Side-chain replacements in a minibinder against Phytoplasma ribosome recycling factor

The target was ribosome recycling factor from Phytoplasma.

Target sequence: MQDYNQQIEILLKEINEKMNSQIKVMNEKFKYIRTGTANPQILDKVYIEYYNQTQPLRHFSSIYVAEGNQLHIKPFDPNLITNIKTAILKLNIGINPKVENNIIKLIFPKPSEEQRIQLTSKIKQNAEEAKIGIRNIRRQTNEKIKKIKLNQDWETTIIKQIQTIHDKFIKLIDELTNQKIKNY

Starting binder sequence: SDEAIVEGLRPELERAVRALAKAGDLTDEGIENALAEILVDNGDLSGEVKDMAEDVYLKIVEKEKAELAGQ

Predicted starting complex, target first:
Amino acid sequence: MQDYNQQIEILLKEINEKMNSQIKVMNEKFKYIRTGTANPQILDKVYIEYYNQTQPLRHFSSIYVAEGNQLHIKPFDPNLITNIKTAILKLNIGINPKVENNIIKLIFPKPSEEQRIQLTSKIKQNAEEAKIGIRNIRRQTNEKIKKIKLNQDWETTIIKQIQTIHDKFIKLIDELTNQKIKNY
Amino acid sequence: SDEAIVEGLRPELERAVRALAKAGDLTDEGIENALAEILVDNGDLSGEVKDMAEDVYLKIVEKEKAELAGQ
């Protein structure tokens, strides 16, 4: 009988990392699905060139949610307003920035009932894609464990541990999905 | 039975794979996205039925990839 404890420990750490990566991918996709509220994360990828340096918009501006459906961007330097508007237009998000009192306003209209149904379906599809990834990682890891040919009791215990980790991530996906949907 | 439910899904799984092949979209992302759409559209499936359907689907994908490689 051969002791594979180190190999199994590495496998269990690896599945947690792979499953976390699935969650990160799902959350990135969730950022770009509009809800009934404005989400400042849509601006995380906006970069501004200032004095030959390219840096994130958040370094040059105060970004906050106003009135539930608006993003307000107040540049620390008002001379940047035109550059920031141009960078936002390049996102091609269908919002025309409005400028009032040196504040750039992105007004997100509430989705119609038809749009809410489509957005909910997209959210559910992204969640199912993540769950497919989680189930595939579990299947592949179970196959690796079975190829080691441990005794039956030990193999059963490890597969239960893998199932527990899998179930934790499935529940997390459900929780994140419900949080995203509840604003409709 | 779980097997009967999966066999009822087989034609839809086969159509999806054939559509991906026709569009040139037998990529990892295309394969996963099409499967997710089917599983969402059939939303009352148990986790075990989903596992079985996914296994069937991946076999259909491998068969289709092999047919394209033989052309």

All structures and binding effects described here were predicted by computation, and none is an experimental result.

Against the target, the Asp51→Gln variant was predicted to perform worse than the starting design, which served as the first reference. Asp51, on binder helix 3, had formed salt bridges with target Arg138 and Arg139. The variant could not be placed reliably, possibly because a neutral amide is a poor substitute for a carboxylate beside arginines.

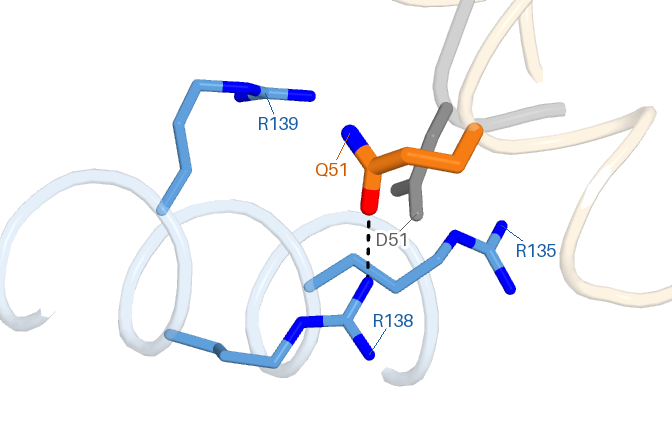
Asp51→Gln, with the old side chain in gray, the new one in orange, and target Arg135, Arg138 and Arg139 in blue. Dashes in these pictures mark polar contacts in a single prediction; the text goes by what most predictions agree on, which may be fewer bonds.

Following Glu54→Trp, also on helix 3, the modelled complex showed impaired binding. Glu54 had lain against target Arg135 and formed salt bridges with it and Arg139, although it also sat near the like-charged target Glu128. Tryptophan exchanged that charge for a bulky ring, and no dependable arrangement of the complex emerged.

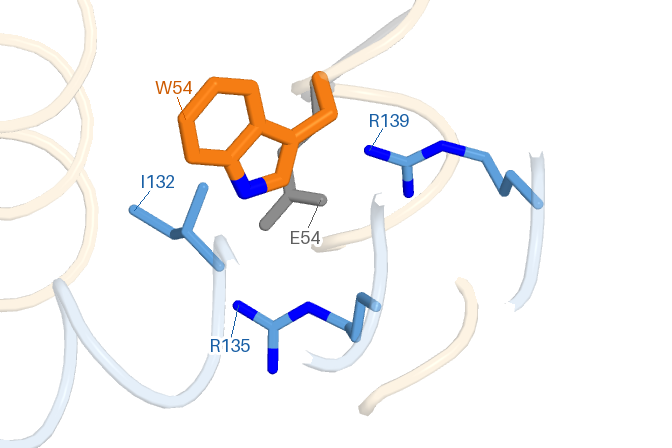
Glu54→Trp overlaid on the reference pose, with target Ile132, Arg135 and Arg139.

The Lys50→Ala replacement on helix 3 hurt predicted binding. Lys50 had rested against target Glu128 and Arg135, pairing its charge with the glutamate. Alanine has neither the reach nor the charge to do this, and the binder's position became uncertain.

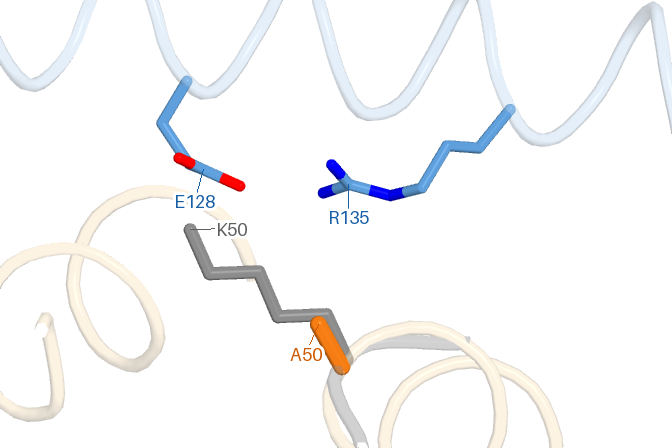
Lys50→Ala overlaid on the reference pose, with target Glu128 and Arg135.

A charge reversal in the binder, Glu54→Arg, weakened predicted binding to the target. It put a positive side chain where glutamate had paired with target Arg135 and Arg139. Repulsion was a plausible cause, though the structure was too uncertain to show it.

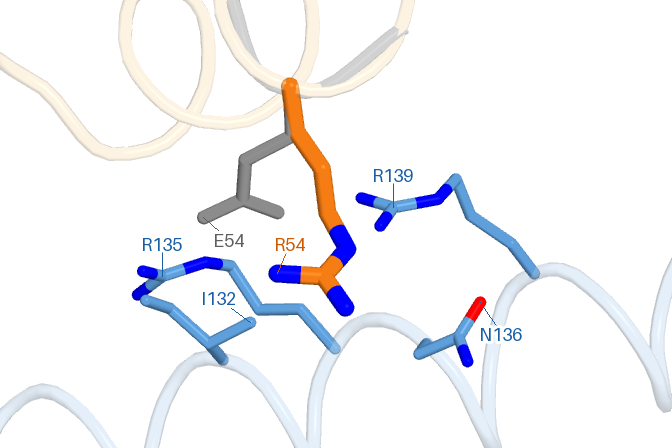
Glu54→Arg overlaid on the reference pose, with target Ile132, Arg135, Asn136 and Arg139.

The Glu37→Leu variant was computed to bind less well than the reference. Glu37, on binder helix 2, had only grazed target Gln125, and the leucine variant had no trustworthy placement. So slight a contact did not explain the loss.

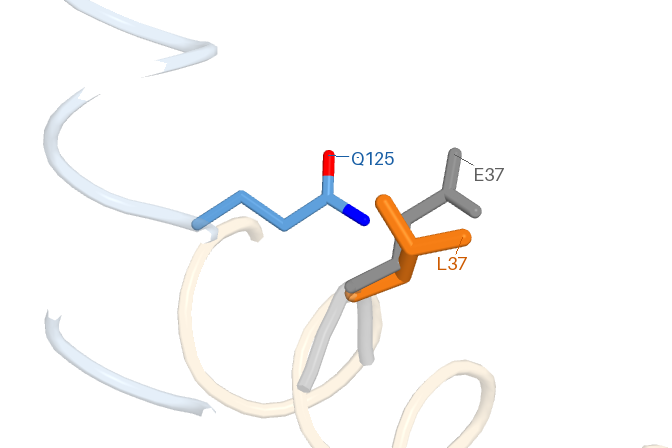
Glu37→Leu beside target Gln125.

After Asp51→Trp, predicted binding was impaired. The large neutral ring could not reproduce the salt bridges to target Arg138 and Arg139, and the binding geometry was left unresolved. As with glutamine, the missing charge was a likely cause.

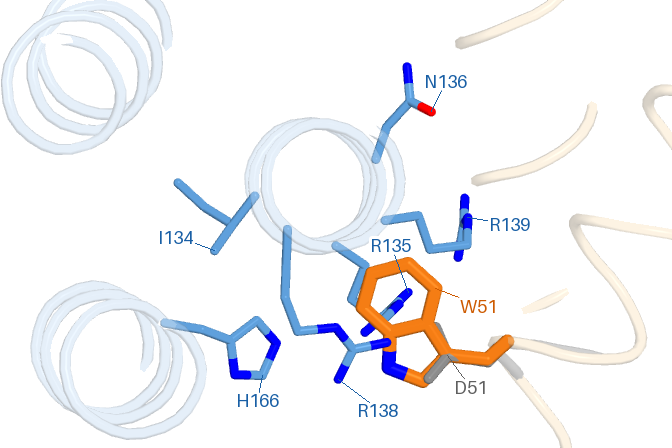
Asp51→Trp overlaid on the reference pose, with target residues including Arg135, Arg138, Arg139 and His166.

The Asp55→Tyr replacement on helix 3 was predicted to hurt binding. It removed a salt bridge to target Arg139, and the tyrosine's contacts could not be assigned with confidence. This again suggested that the target's arginine cluster favored acidic partners.

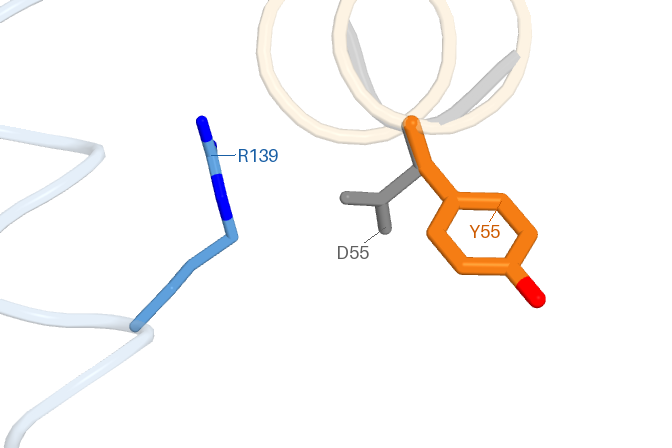
Asp55→Tyr overlaid on the reference pose, with target Arg139.

On binder helix 2, Glu32→Thr greatly strengthened predicted binding, and this variant became the reference. Both side chains packed against target Glu129 and Ile132. With the partners unchanged, the gain may have come from removing a negative charge beside Glu129 while offering Ile132 a compact, partly nonpolar neighbor.

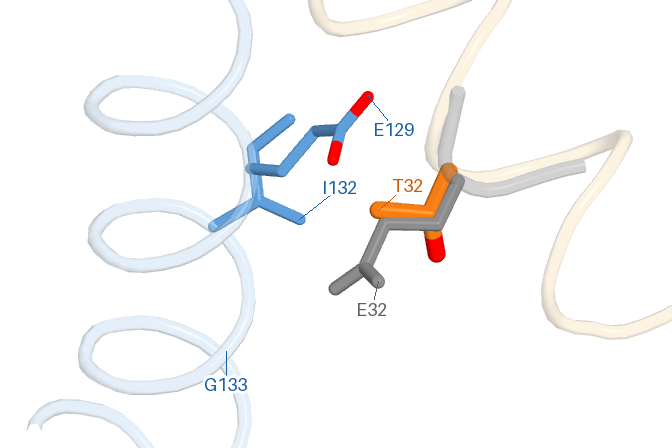
Glu32→Thr beside target Glu129, Ile132 and Gly133.

Against the target, the Lys50→Glu variant was predicted to perform far worse than the Thr32 reference. Lys50 had held its salt bridge to target Glu128 despite the nearby positive charges of target Lys131 and Arg135. Glutamate would turn that attraction into repulsion, and no convincing bound arrangement was found.

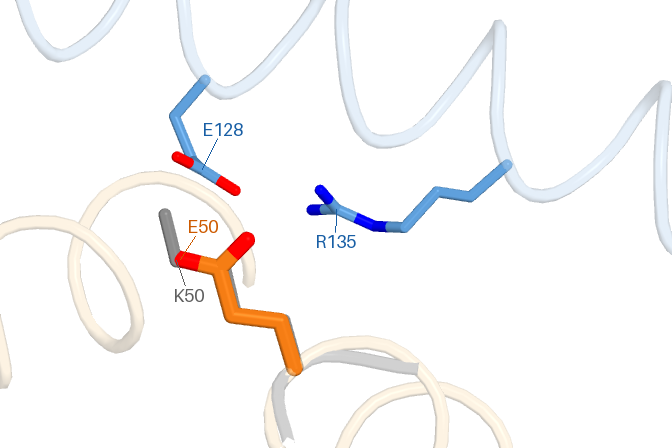
Lys50→Glu overlaid on the reference pose, with target Glu128 and Arg135.

Following Lys50→Ala, this time with Thr32 present, the modelled complex showed severely impaired binding. Alanine lost the packing and salt bridge with target Glu128 and only brushed target Arg135. Binder Asp55 gained a salt bridge to target Arg139, and binder Glu54 was no longer close to Glu128, but these shifts apparently could not make up for the lysine.

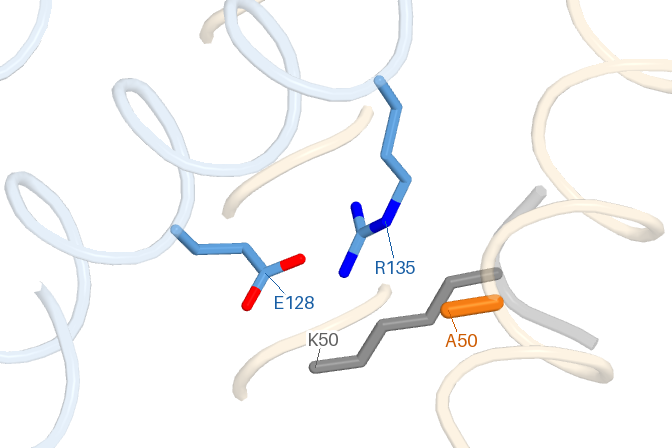
Lys50→Ala beside target Glu128 and Arg135.

The Val40→Gln replacement on helix 2 hurt computed binding. Valine had packed against target Lys124 and Glu128, whereas glutamine lay against target Lys124 and Gln125 and hydrogen-bonded to the target backbone at Ser121 and Gln125. Elsewhere, binder Glu54 gained contact with target Ile132, and binder Asn33 lost its backbone hydrogen bond with Gln125. The new contacts seemed to be worth less than those they displaced.

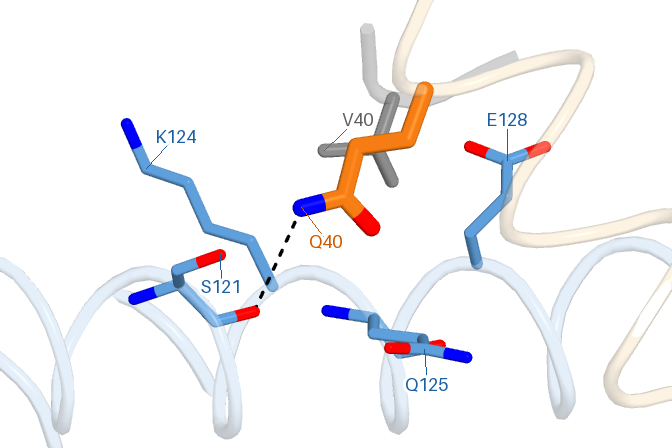
Val40→Gln beside target Ser121, Lys124, Gln125 and Glu128.

A truncation in the binder, Asp51→Ala, sharply weakened predicted binding. In this reference, Asp51 had made salt bridges to target Arg138 and Arg139 and a backbone hydrogen bond with Arg139, while the alanine variant could not be positioned reliably. Small, polar and bulky replacements had now all lost ground here, pointing to charge more than size.

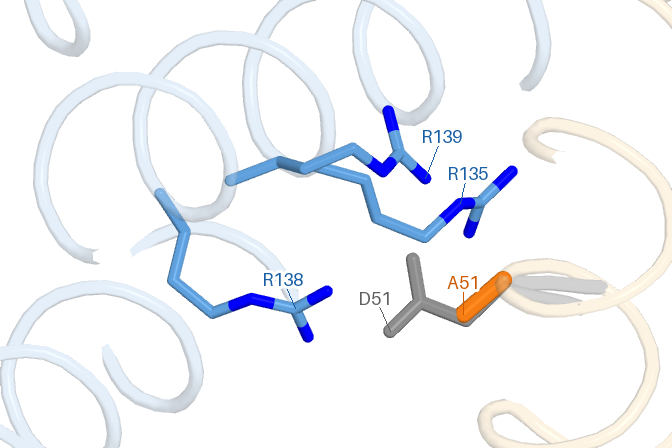
Asp51→Ala overlaid on the reference pose, with target Arg135, Arg138 and Arg139.

The Asn33→Lys variant was predicted to perform better than the reference, and Lys33 was carried forward with Thr32. This helix 2 position kept its backbone hydrogen bond with target Gln125, and binder Glu37 gained one with the same residue. That added bond may have helped, as may a positive charge in the vicinity of target Glu129, although Lys33 formed no salt bridge.

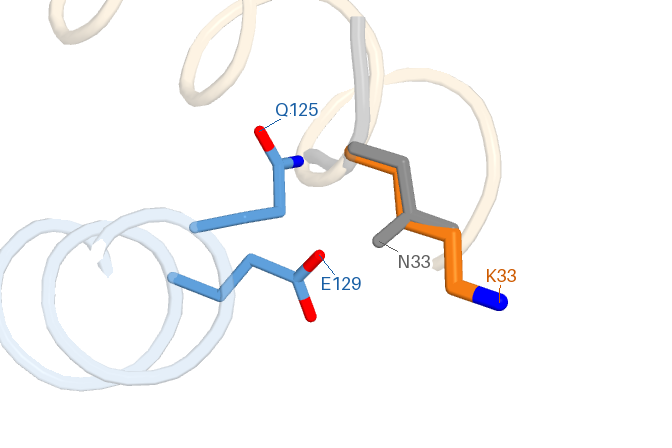
Asn33→Lys beside target Gln125 and Glu129.

After Leu35→Lys on helix 2, the complex showed much poorer predicted binding. Leucine had made a hydrophobic contact with target Ile132, and the lysine variant's placement was doubtful. Holding a charged group against that nonpolar side chain was probably costly.

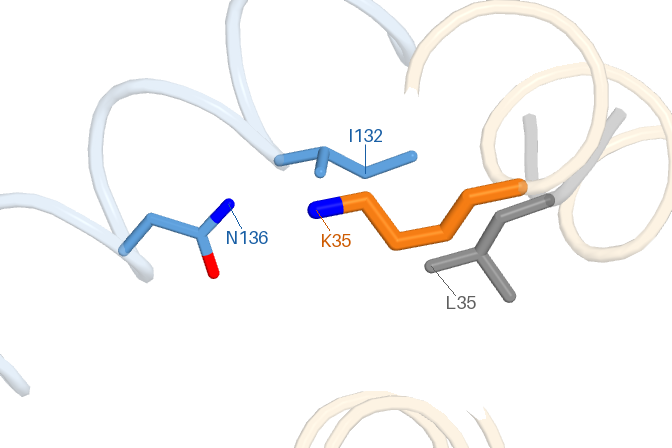
Leu35→Lys overlaid on the reference pose, with target Ile132 and Asn136.

The Ala36→Tyr replacement on helix 2 hurt modelled binding badly. Alanine had fitted against target Glu128 and Glu129, where the two helices approached closely. No credible fit emerged for the variant, most likely because there was too little room for an aromatic ring.

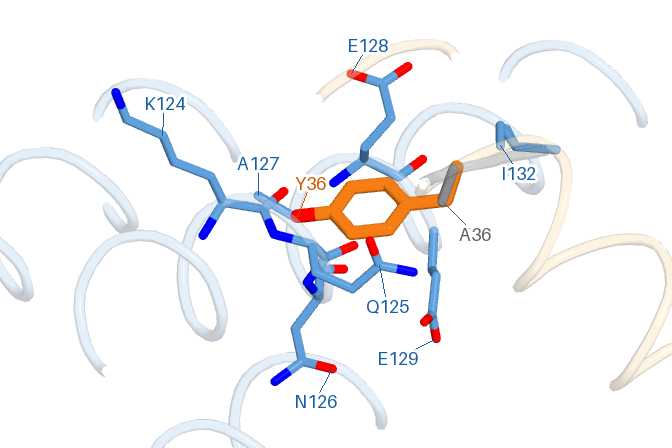
Ala36→Tyr overlaid on the reference pose, with target residues including Gln125, Glu128, Glu129 and Ile132.

An acid-to-amide replacement in the binder, Glu54→Gln, strengthened predicted binding and joined Thr32 and Lys33 in the reference. Glutamine gave up the salt bridges to target Arg135 and Arg139 but also removed the like charge near target Glu128. It packed against target Ile132 and Arg135 and hydrogen-bonded to Arg135, Asn136 and the Ile132 backbone. Meanwhile, target Arg139 lost its salt bridge with binder Asp51 and gained contact with binder Leu58. Since tryptophan and arginine had also removed the acid and fared worse, albeit in the starting design, the benefit probably depended on glutamine's size and hydrogen bonding.

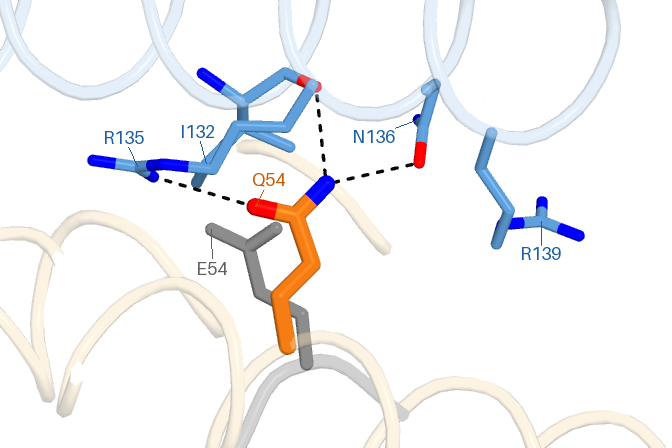
Glu54→Gln beside target Ile132, Arg135, Asn136 and Arg139.

Against the target, the Leu58→Asn variant was predicted to perform far worse than the reference. Leu58, on helix 3, had leaned on target Arg139, whereas asparagine made no consistent target contact and the binder sat differently. The shorter, polar side chain presumably could not supply the packing that had steadied this end of the interface.

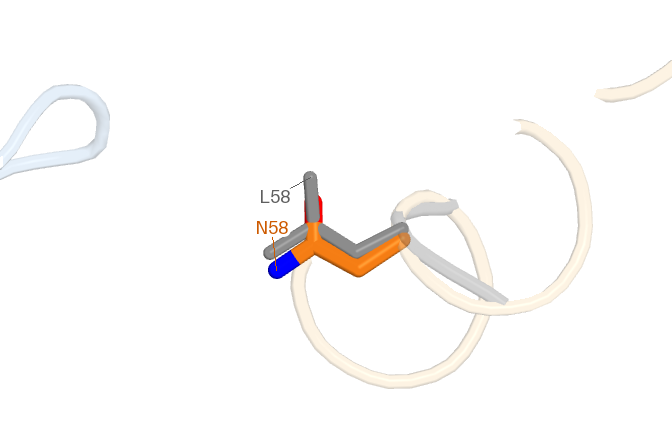
Leu58→Asn, with the reference binder overlaid on the variant's pose and no target residue near enough to draw.

The best design overall combined Glu32→Thr, Asn33→Lys and Glu54→Gln. It was predicted to bind far better than the starting design, and its interface was modelled with confidence.

Final binder sequence: SDEAIVEGLRPELERAVRALAKAGDLTDEGITKALAEILVDNGDLSGEVKDMAQDVYLKIVEKEKAELAGQ

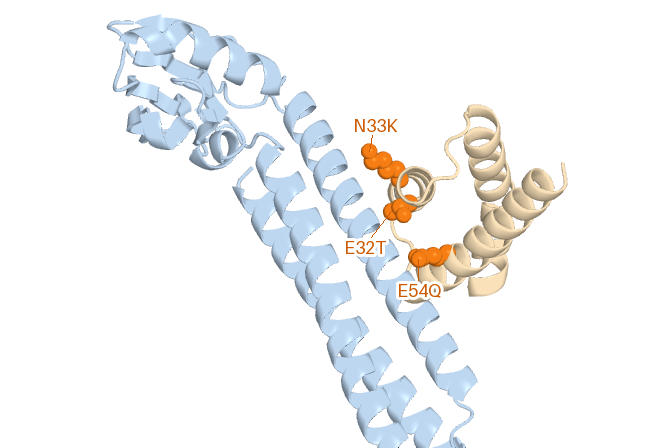
The whole final complex, with the target in pale blue, the binder in pale orange, and binder Thr32, Lys33 and Gln54 as orange spheres.

Taken together, the predictions favored a binder whose helices 2 and 3 matched the changing chemistry along the target helix from Lys124 to Arg139. On binder helix 2, they favored a compact, neutral Thr32 against target Glu129 and Ile132, a hydrophobic Leu35 on Ile132, a small Ala36 against target Glu128 and Glu129, and a nonpolar Val40 by target Lys124. Binder Lys33 and Glu37, both making backbone hydrogen bonds with target Gln125, were preferred to asparagine and leucine, respectively.

On binder helix 3, the predictions favored a long, positive Lys50 for target Glu128, an acidic Asp51 for target Arg135 and Arg138, a hydrogen-bonding Gln54 for target Ile132, Arg135 and Asn136, and a hydrophobic Leu58 on target Arg139. Binder Asp55 was preferred to tyrosine in the starting design, although its salt bridge was absent from the final interface. The choices they disfavored in the binder were glutamate at 32, a charge at 35, bulk at 36, polar amides at 40 or 58, loss of the charge at 50 or 51, and a large aromatic or positive side chain at 54.